The starting design is an antibody Fv set against a ThiS family protein from Clostridia. Every structure and outcome described here is a computed prediction, and none has been measured.

Target: MNITVQLYPPLKFPDGAEYHQLEVKEGLSIGDLLKRLEAEGAFGDYSYQAVFAMVENDVAINDYILKAGQTVKILLRPAGG

Starting design: VH: EVQLVESGGGLVQPKGSLKLSCAASGFTFSDYPMNWVRQAPGKGLEWVARIVPDGDSYVTYYADSVKDRFTISRDDSQSMLYLQMNNLKTEDTAMYYCVRGKFKYWGQGTSVTVSS VL: DIQMTQSPASLSASVGETVTITCRASGNIKGYLAWFQQKQGKSPQLLVYNAKTLEDGVPSRFSGSGSGTQYSLKINSLQPEDFGSYYCQHSGGEEMTFGGGTKLEIK

Computed backbone of the complex, before any changes:
Amino acid sequence: MNITVQLYPPLKFPDGAEYHQLEVKEGLSIGDLLKRLEAEGAFGDYSYQAVFAMVENDVAINDYILKAGQTVKILLRPAGG
Amino acid sequence: EVQLVESGGGLVQPKGSLKLSCAASGFTFSDYPMNWVRQAPGKGLEWVARIVPDGDSYVTYYADSVKDRFTISRDDSQSMLYLQMNNLKTEDTAMYYCVRGKFKYWGQGTSVTVSS
Amino acid sequence: DIQMTQSPASLSASVGETVTITCRASGNIKGYLAWFQQKQGKSPQLLVYNAKTLEDGVPSRFSGSGSGTQYSLKINSLQPEDFGSYYCQHSGGEEMTFGGGTKLEIK
């Protein structure tokens, strides 16, 4: 299935794009996605625990199971919080 | 400002042990993977180990050359990174650098000499 | 398990010349590549990350390029302060491997 990953600034992909489409297996969780993206290097200096995900304008917990065609917005957690 | 300050280097005999420390400041330490990188005299850079925060635990990675002899660890409450080096060999002689995440910030290094 | 092959191992050039250093990855690293400069007796300094993005404060005569398995660092109009060693690094994945280095000597 295909999903869209949107990195919110200052996060970005190496090609400078804010959005990438990814082909992923059905049943992929938000937590699995974040670990995959960190391992690929998408979060720069940050570990995946420094970010959070939103799906359909709601914060998605790590156990949330993604559906085809969804957009996952990934943001840094607020500093000092 | 981001600062990384290594310590604990020195002269040690083969098969000996040494523990390196790195004091971090100027950033939220627990948000970042941390690395050790070494450089033998007159040689290139060699990545040694990385430690990534994972909830209340950590994921660690090692270069094959140090696997099972070195242990990377961290204390996020004190903003400290460590490298426990056991069963040292002469080829472990190097400058050891503490490095944040994707390698923008490097410490000054601490020198380790393994010699009979 | 990505291996980085950097060339040339050494290079001599005159002030004002343009040089190119190359780095080849044993597999597709998707642009997750960094370039470092190291002056003798100093810690390495990041020049380029994500293959093409200049670190803040790096002169615009430096540029990174490439994709997939082939990457390059170009230095236009060499200055005396540019001599030293240069390293590429795969900055993604589980192991953060460096290239063998290039020693740049000014004639």

Numbering is sequential along each chain; H: and L: mark the binder's heavy and light chains, and unprefixed residues belong to the target. The heavy chain lies along the Gly44–Ser47 loop and the helical Tyr48–Ala50, with H:Arg100 salt-bridged to Asp45. The light chain covers Pro14 and Ala39–Ala42. Each round mutates the incumbent, the best design so far.

If L:Y49R is applied, predicted binding goes down. The framework tyrosine only grazes Lys12, and the variant cannot be placed reliably. An arginine beside that lysine may be repelled.

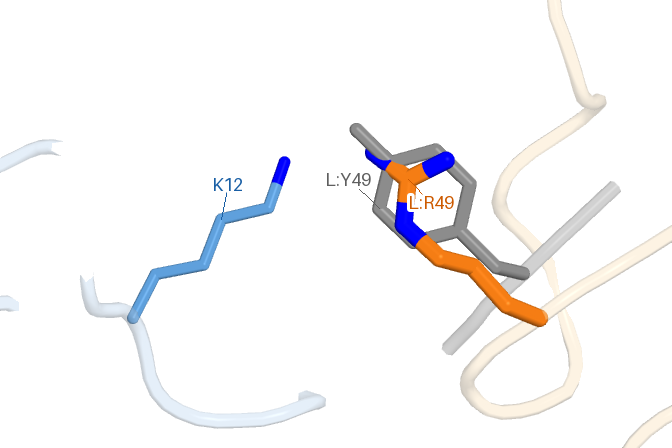
L:Y49R beside Lys12, with the old side chain gray, the new one orange and the target blue. Throughout, dashed lines are the polar contacts of just the one model drawn; the text follows the consensus of the predictions, so the two can differ.

For H:D54G/H:K104I/L:G92A/L:G93K, the predicted verdict is a loss. The set removes the CDR-H2 aspartate that hydrogen-bonds to Tyr48 and replaces two CDR-L3 glycines near Ala39. No dependable binding mode emerges, and the effects cannot be separated.

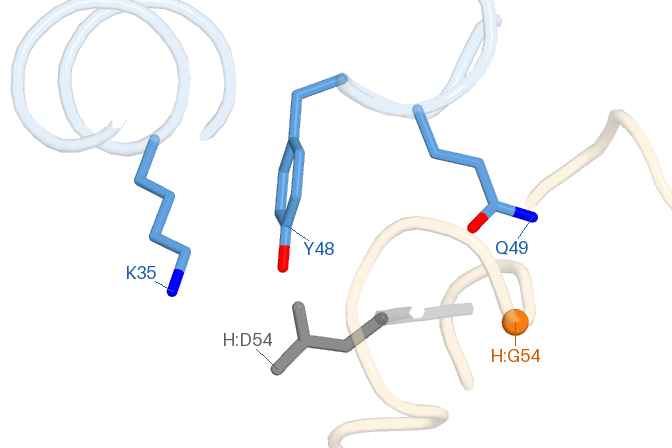
H:D54G with Lys35, Tyr48 and Gln49, overlaid on the incumbent's pose.

Should the binder carry H:K102R/H:F103Y, its predicted affinity rises. In CDR-H3, H:Arg102 keeps the lysine's main-chain bond to Asp45 and additionally reaches Gly41 and the backbone of Glu38. H:Tyr103 rests against Asp45 and bonds to it through the main chain, whereas phenylalanine scarcely met it. Although H:Asp54 packs less against Tyr48, the pair is carried forward.

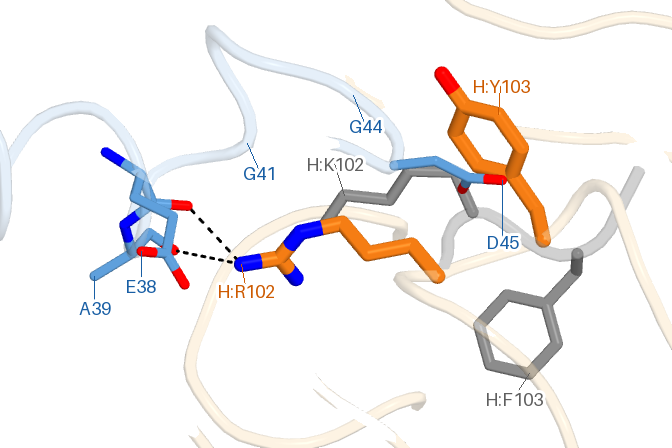
H:K102R/H:F103Y with Glu38, Ala39, Gly41, Gly44 and Asp45.

If L:G93R is introduced, modelled binding weakens. The glycine's backbone-to-backbone hydrogen bond with Ala39 disappears, and new contact from L:Glu94 does not compensate. This close approach probably depends on glycine's size or flexibility.

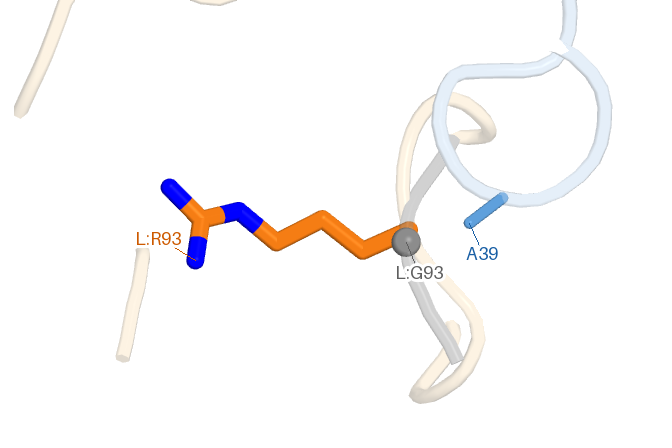
L:G93R beside Ala39.

If the binder takes on L:N50D/L:G93P, its predicted engagement is severely impaired, and its position becomes uncertain. Aspartate puts a charge where the CDR-L2 asparagine lay against nonpolar Pro14. Proline constrains the backbone that bonded to Ala39 and cannot donate a hydrogen bond.

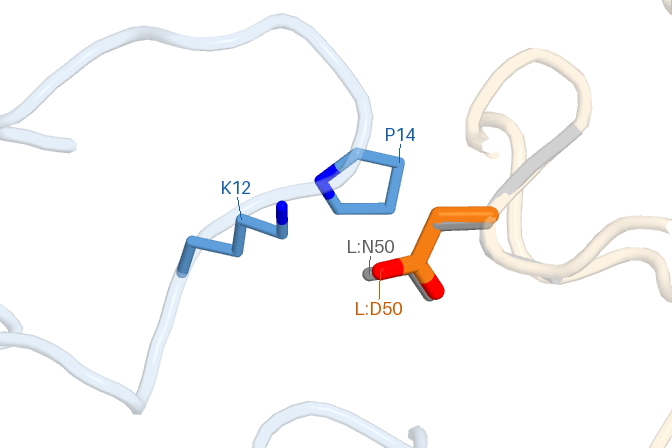
L:N50D with Lys12 and Pro14, overlaid on the incumbent's pose.

With L:E94L applied, predicted binding goes up. The CDR-L3 glutamate hardly reaches Ala39, while leucine settles against it, and a salt bridge from L:Lys30 to Glu40 is gained. A nonpolar side chain plausibly suits an alanine flanked by two glutamates better than another acid does. This variant becomes the incumbent.

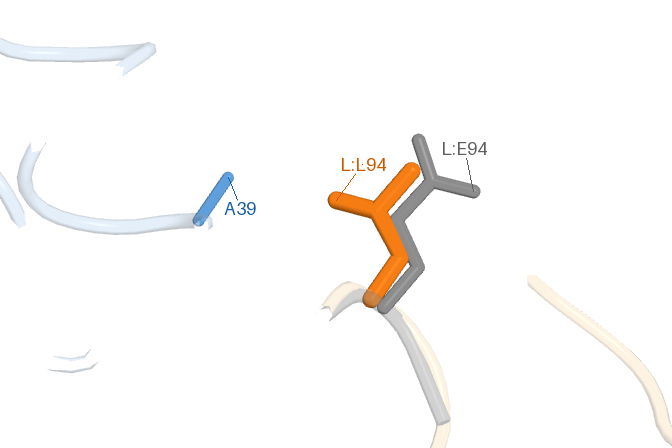
L:E94L beside Ala39.

For H:Y32F/H:R100Y/H:R102A/L:G93Q, the computed verdict is a large loss. The set strips away the arginines that engage Asp45 and Glu38 and again replaces the glycine at Ala39. The model finds no trustworthy pose, so the cause stays unresolved.

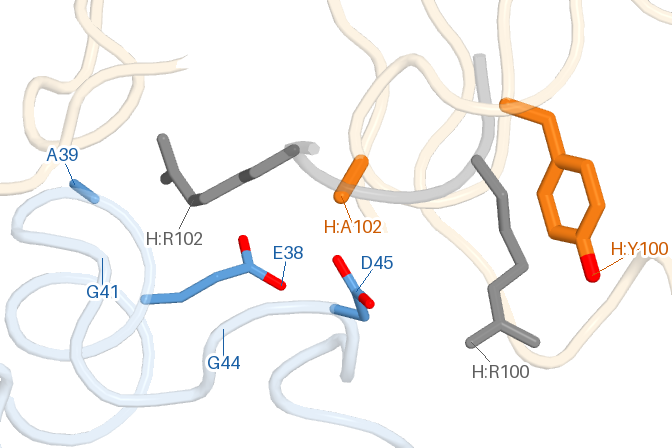
H:R102A/H:R100Y with Glu38, Ala39, Gly41, Gly44 and Asp45.

Should the binder carry H:R102K/L:G31R/L:Y49M/L:L94I, its predicted affinity falls sharply. Lysine keeps the main-chain bond to Asp45 but misses Glu38 and Gly41, isoleucine largely leaves Ala39, and the bridge to Glu40 breaks. L:Arg31 gains contact with Asp15, and L:Met49 merely brushes Gly44. The set thus undoes contacts from both earlier gains.

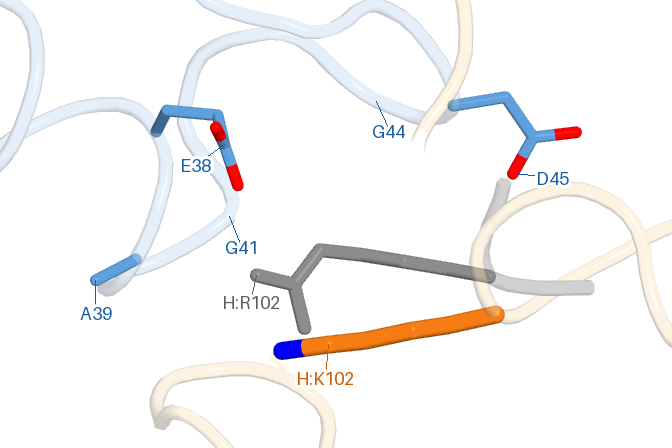
H:R102K with Glu38, Ala39, Gly41, Gly44 and Asp45.

If H:Y32H/H:Y105Q/L:G31D/L:Y32G is introduced, modelled binding weakens greatly. H:His32 retains the tyrosine's contacts and adds a bond to the Asp45 backbone, but H:Tyr103 loses its bond to that residue. In CDR-L1, glycine gives up the ring that covered Pro14 and Glu40–Ala42, while L:Asp31 meets the like-charged Asp15. The missing ring is a likely contributor.

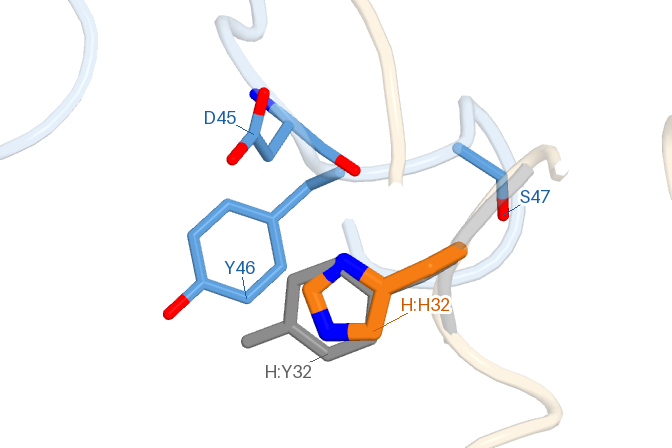
H:Y32H with Asp45, Tyr46 and Ser47.

If the binder takes on H:S30F/H:P53N/H:K104G/L:M96L, its predicted engagement is enhanced. Three marginal positions now participate: H:Phe30 lies against Gln49, and the main chains of H:Asn53 and H:Gly104 bond to Gln49 and Asp45, respectively. Replacing proline frees a backbone NH, which may explain the first bond. H:Val52 also meets Tyr48, while L:Leu96 makes no stable contact. The bond from H:Gly55 to Gln49 and the bridge from H:Arg100 to Asp45 are lost. All four mutations enter the incumbent, with none individually credited.

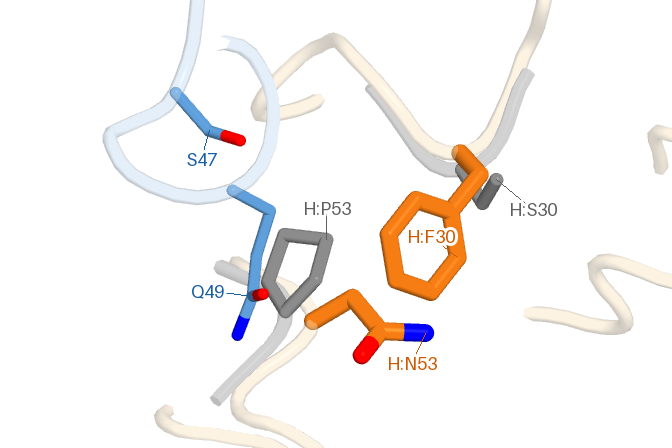
H:P53N/H:S30F with Ser47 and Gln49.

With H:P33R applied, predicted binding goes far down. The CDR-H1 proline sits against Tyr46 and Ser47. Arginine instead pairs with Glu38, whose salt bridges to H:Arg50 and H:Arg102 in the incumbent both vanish. The added charge appears to compete for an acid that is already served.

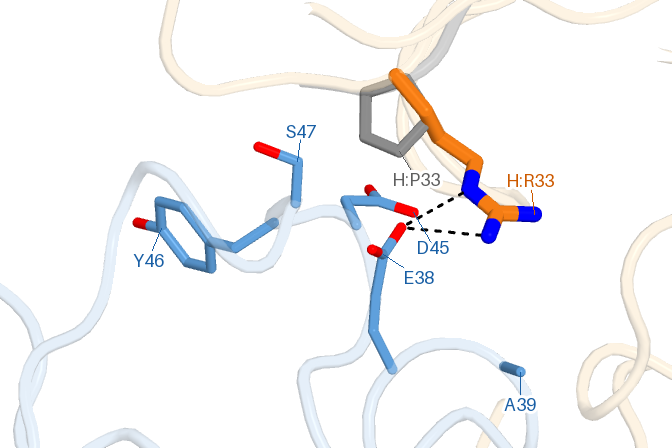
H:P33R with Glu38, Ala39, Asp45, Tyr46 and Ser47.

For H:R102Y, the computed verdict is a large loss. Tyrosine hydrogen-bonds to Glu38 and keeps the main-chain bond to Asp45, but forfeits the salt bridge, the Gly41 contact and the bonds to the Glu38 and Ala39 backbone. Contacts from H:Arg50, H:Asn53 and L:Leu94 also lapse. One hydroxyl apparently cannot replace a charged group with several donors.

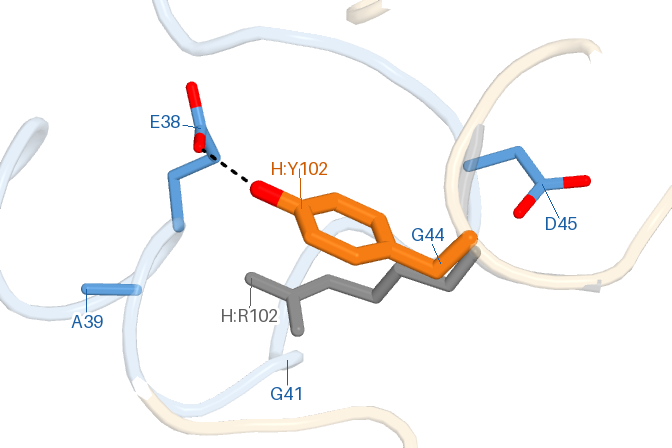
H:R102Y with Glu38, Ala39, Gly41, Gly44 and Asp45.

Should the binder carry H:Y105R/L:Y32D, its predicted affinity falls steeply. Position H:105 is peripheral with either residue. L:Asp32 retains only Pro14 from the tyrosine's broad footprint and brings negative charge near Glu40, while heavy-chain contacts with Glu38, Tyr46 and Gln49 loosen. This again suggests that the ring matters, although its removal is never tested alone.

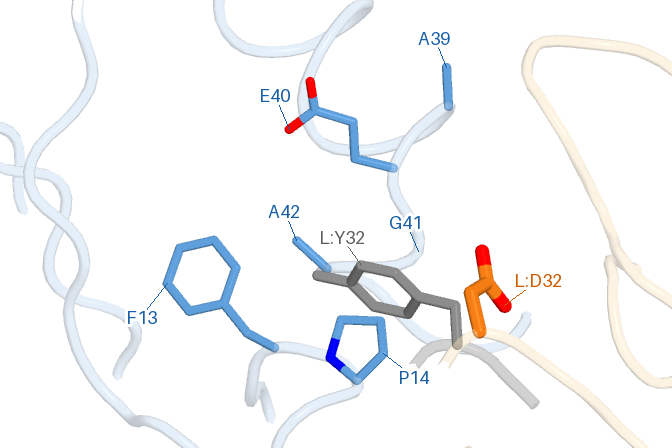
L:Y32D with Phe13, Pro14 and Ala39–Ala42.

If H:R50T/H:Y103T is introduced, modelled binding weakens markedly. H:Thr50 loses the salt bridge to Glu38, and that of H:Arg102 goes too. H:Thr103 adds a side-chain hydrogen bond to Asp45 but surrenders the ring's cover of Gly44 and Asp45.

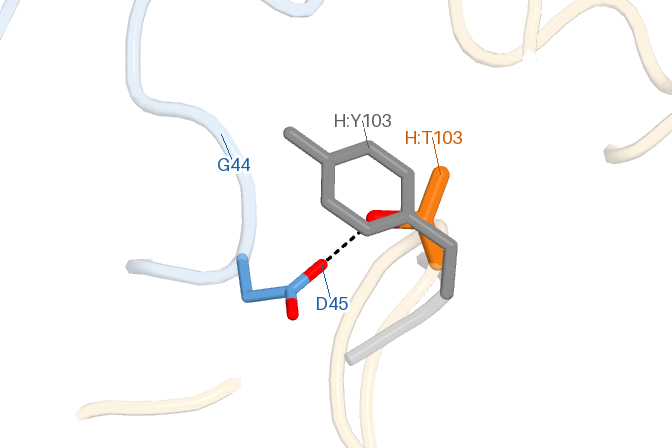
H:Y103T with Gly44 and Asp45.

If the binder takes on H:D31T/H:Y103D, its predicted engagement is heavily impaired, with no credible pose. In the incumbent, H:Asp31 bonds to Ser47 through its main chain and pairs with Arg77. Threonine lacks the charge for that pairing, and H:Asp103 would set one acid against another at Asp45.

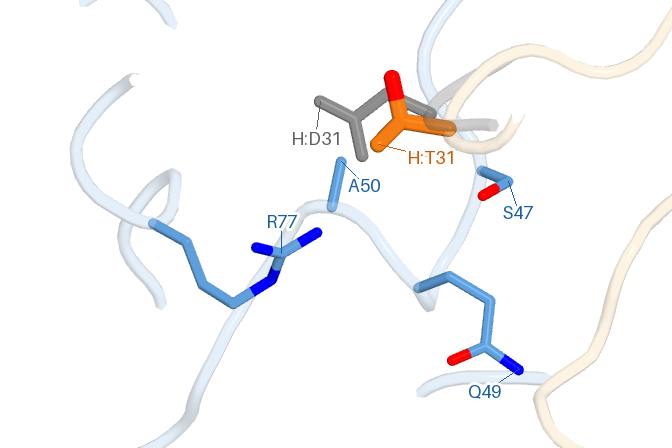
H:D31T with Ser47, Gln49, Ala50 and Arg77, overlaid on the incumbent's pose.

With H:Y103H applied, predicted binding goes down. Histidine preserves the main-chain bond to Asp45 but no longer covers it or Gly44, and L:Thr53 loses its hydrogen bond to Lys12. This single mutation suggests that tyrosine's larger ring contributes beyond the backbone bond.

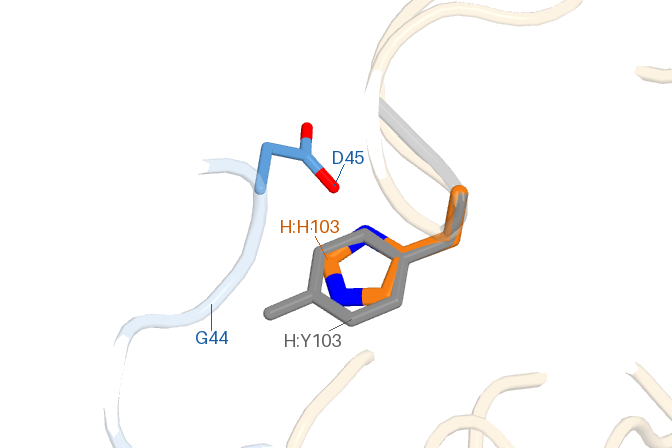
H:Y103H with Gly44 and Asp45.

For H:G101K/L:T53H, the computed verdict is a large loss. The variant cannot be docked with confidence. Lysine may crowd CDR-H3 where glycine skirts Asp45, and histidine replaces the threonine that bonds to Lys12.

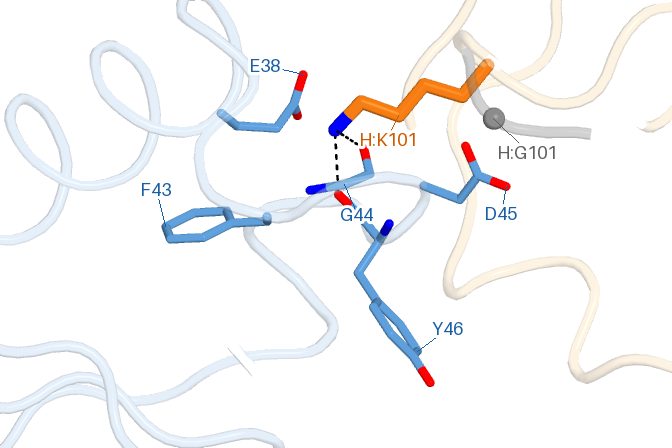
H:G101K with Glu38 and Phe43–Tyr46.

Should the binder carry L:N50P, its predicted affinity falls substantially. Proline still contacts Pro14, and H:Tyr103 gains a bond to the Asp45 backbone, but the bond from L:Thr53 to Lys12 is lost. The contacts do not explain so large a drop; proline may distort CDR-L2.

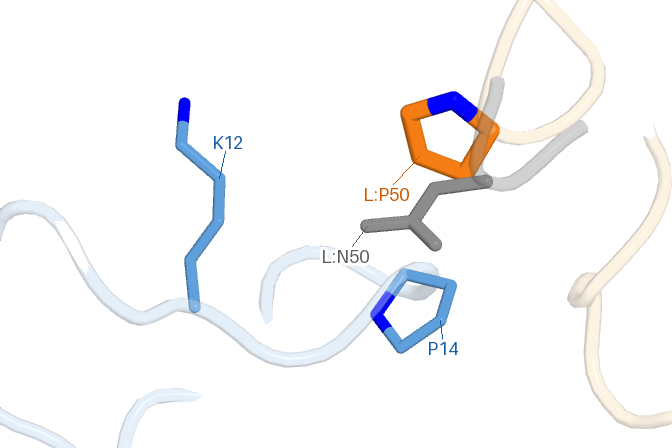
L:N50P with Lys12 and Pro14.

The best design carries H:S30F/H:P53N/H:K102R/H:F103Y/H:K104G and L:E94L/L:M96L. It is predicted to bind far better than the start, with moderate confidence in the modelled interface.

Final design: VH: EVQLVESGGGLVQPKGSLKLSCAASGFTFFDYPMNWVRQAPGKGLEWVARIVNDGDSYVTYYADSVKDRFTISRDDSQSMLYLQMNNLKTEDTAMYYCVRGRYGYWGQGTSVTVSS VL: DIQMTQSPASLSASVGETVTITCRASGNIKGYLAWFQQKQGKSPQLLVYNAKTLEDGVPSRFSGSGSGTQYSLKINSLQPEDFGSYYCQHSGGLELTFGGGTKLEIK

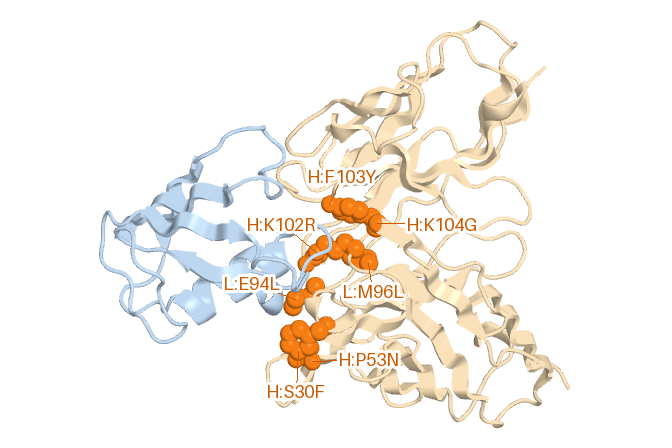
The final complex, with the target pale blue, the binder pale orange and the mutated side chains as orange spheres.

The predictions favor a binder whose CDR-H3 main chain, at H:102–104, hydrogen-bonds to Asp45. Arginine suits H:102, sharing Glu38 with H:Arg50, and tyrosine suits H:103, covering Gly44 and Asp45. Further along, H:Tyr32 and compact H:Pro33 meet Tyr46, H:Phe30 and H:Asn53 engage Gln49, and acids at H:31 and H:54 pair with Arg77 and Lys35. On the light chain, the models prefer glycine at L:93 and leucine at L:94 against Ala39, a broad ring at L:32 over Pro14 and Glu40–Ala42, and small polar residues at L:50 and L:53. Support is firmest at H:33, H:102, H:103, L:50, L:93 and L:94, where single mutations isolate the effect. The predictions disfavor arginine at H:33, L:49 or L:93, smaller residues at H:103, proline at L:50, and probably acids facing Glu40 or Asp45.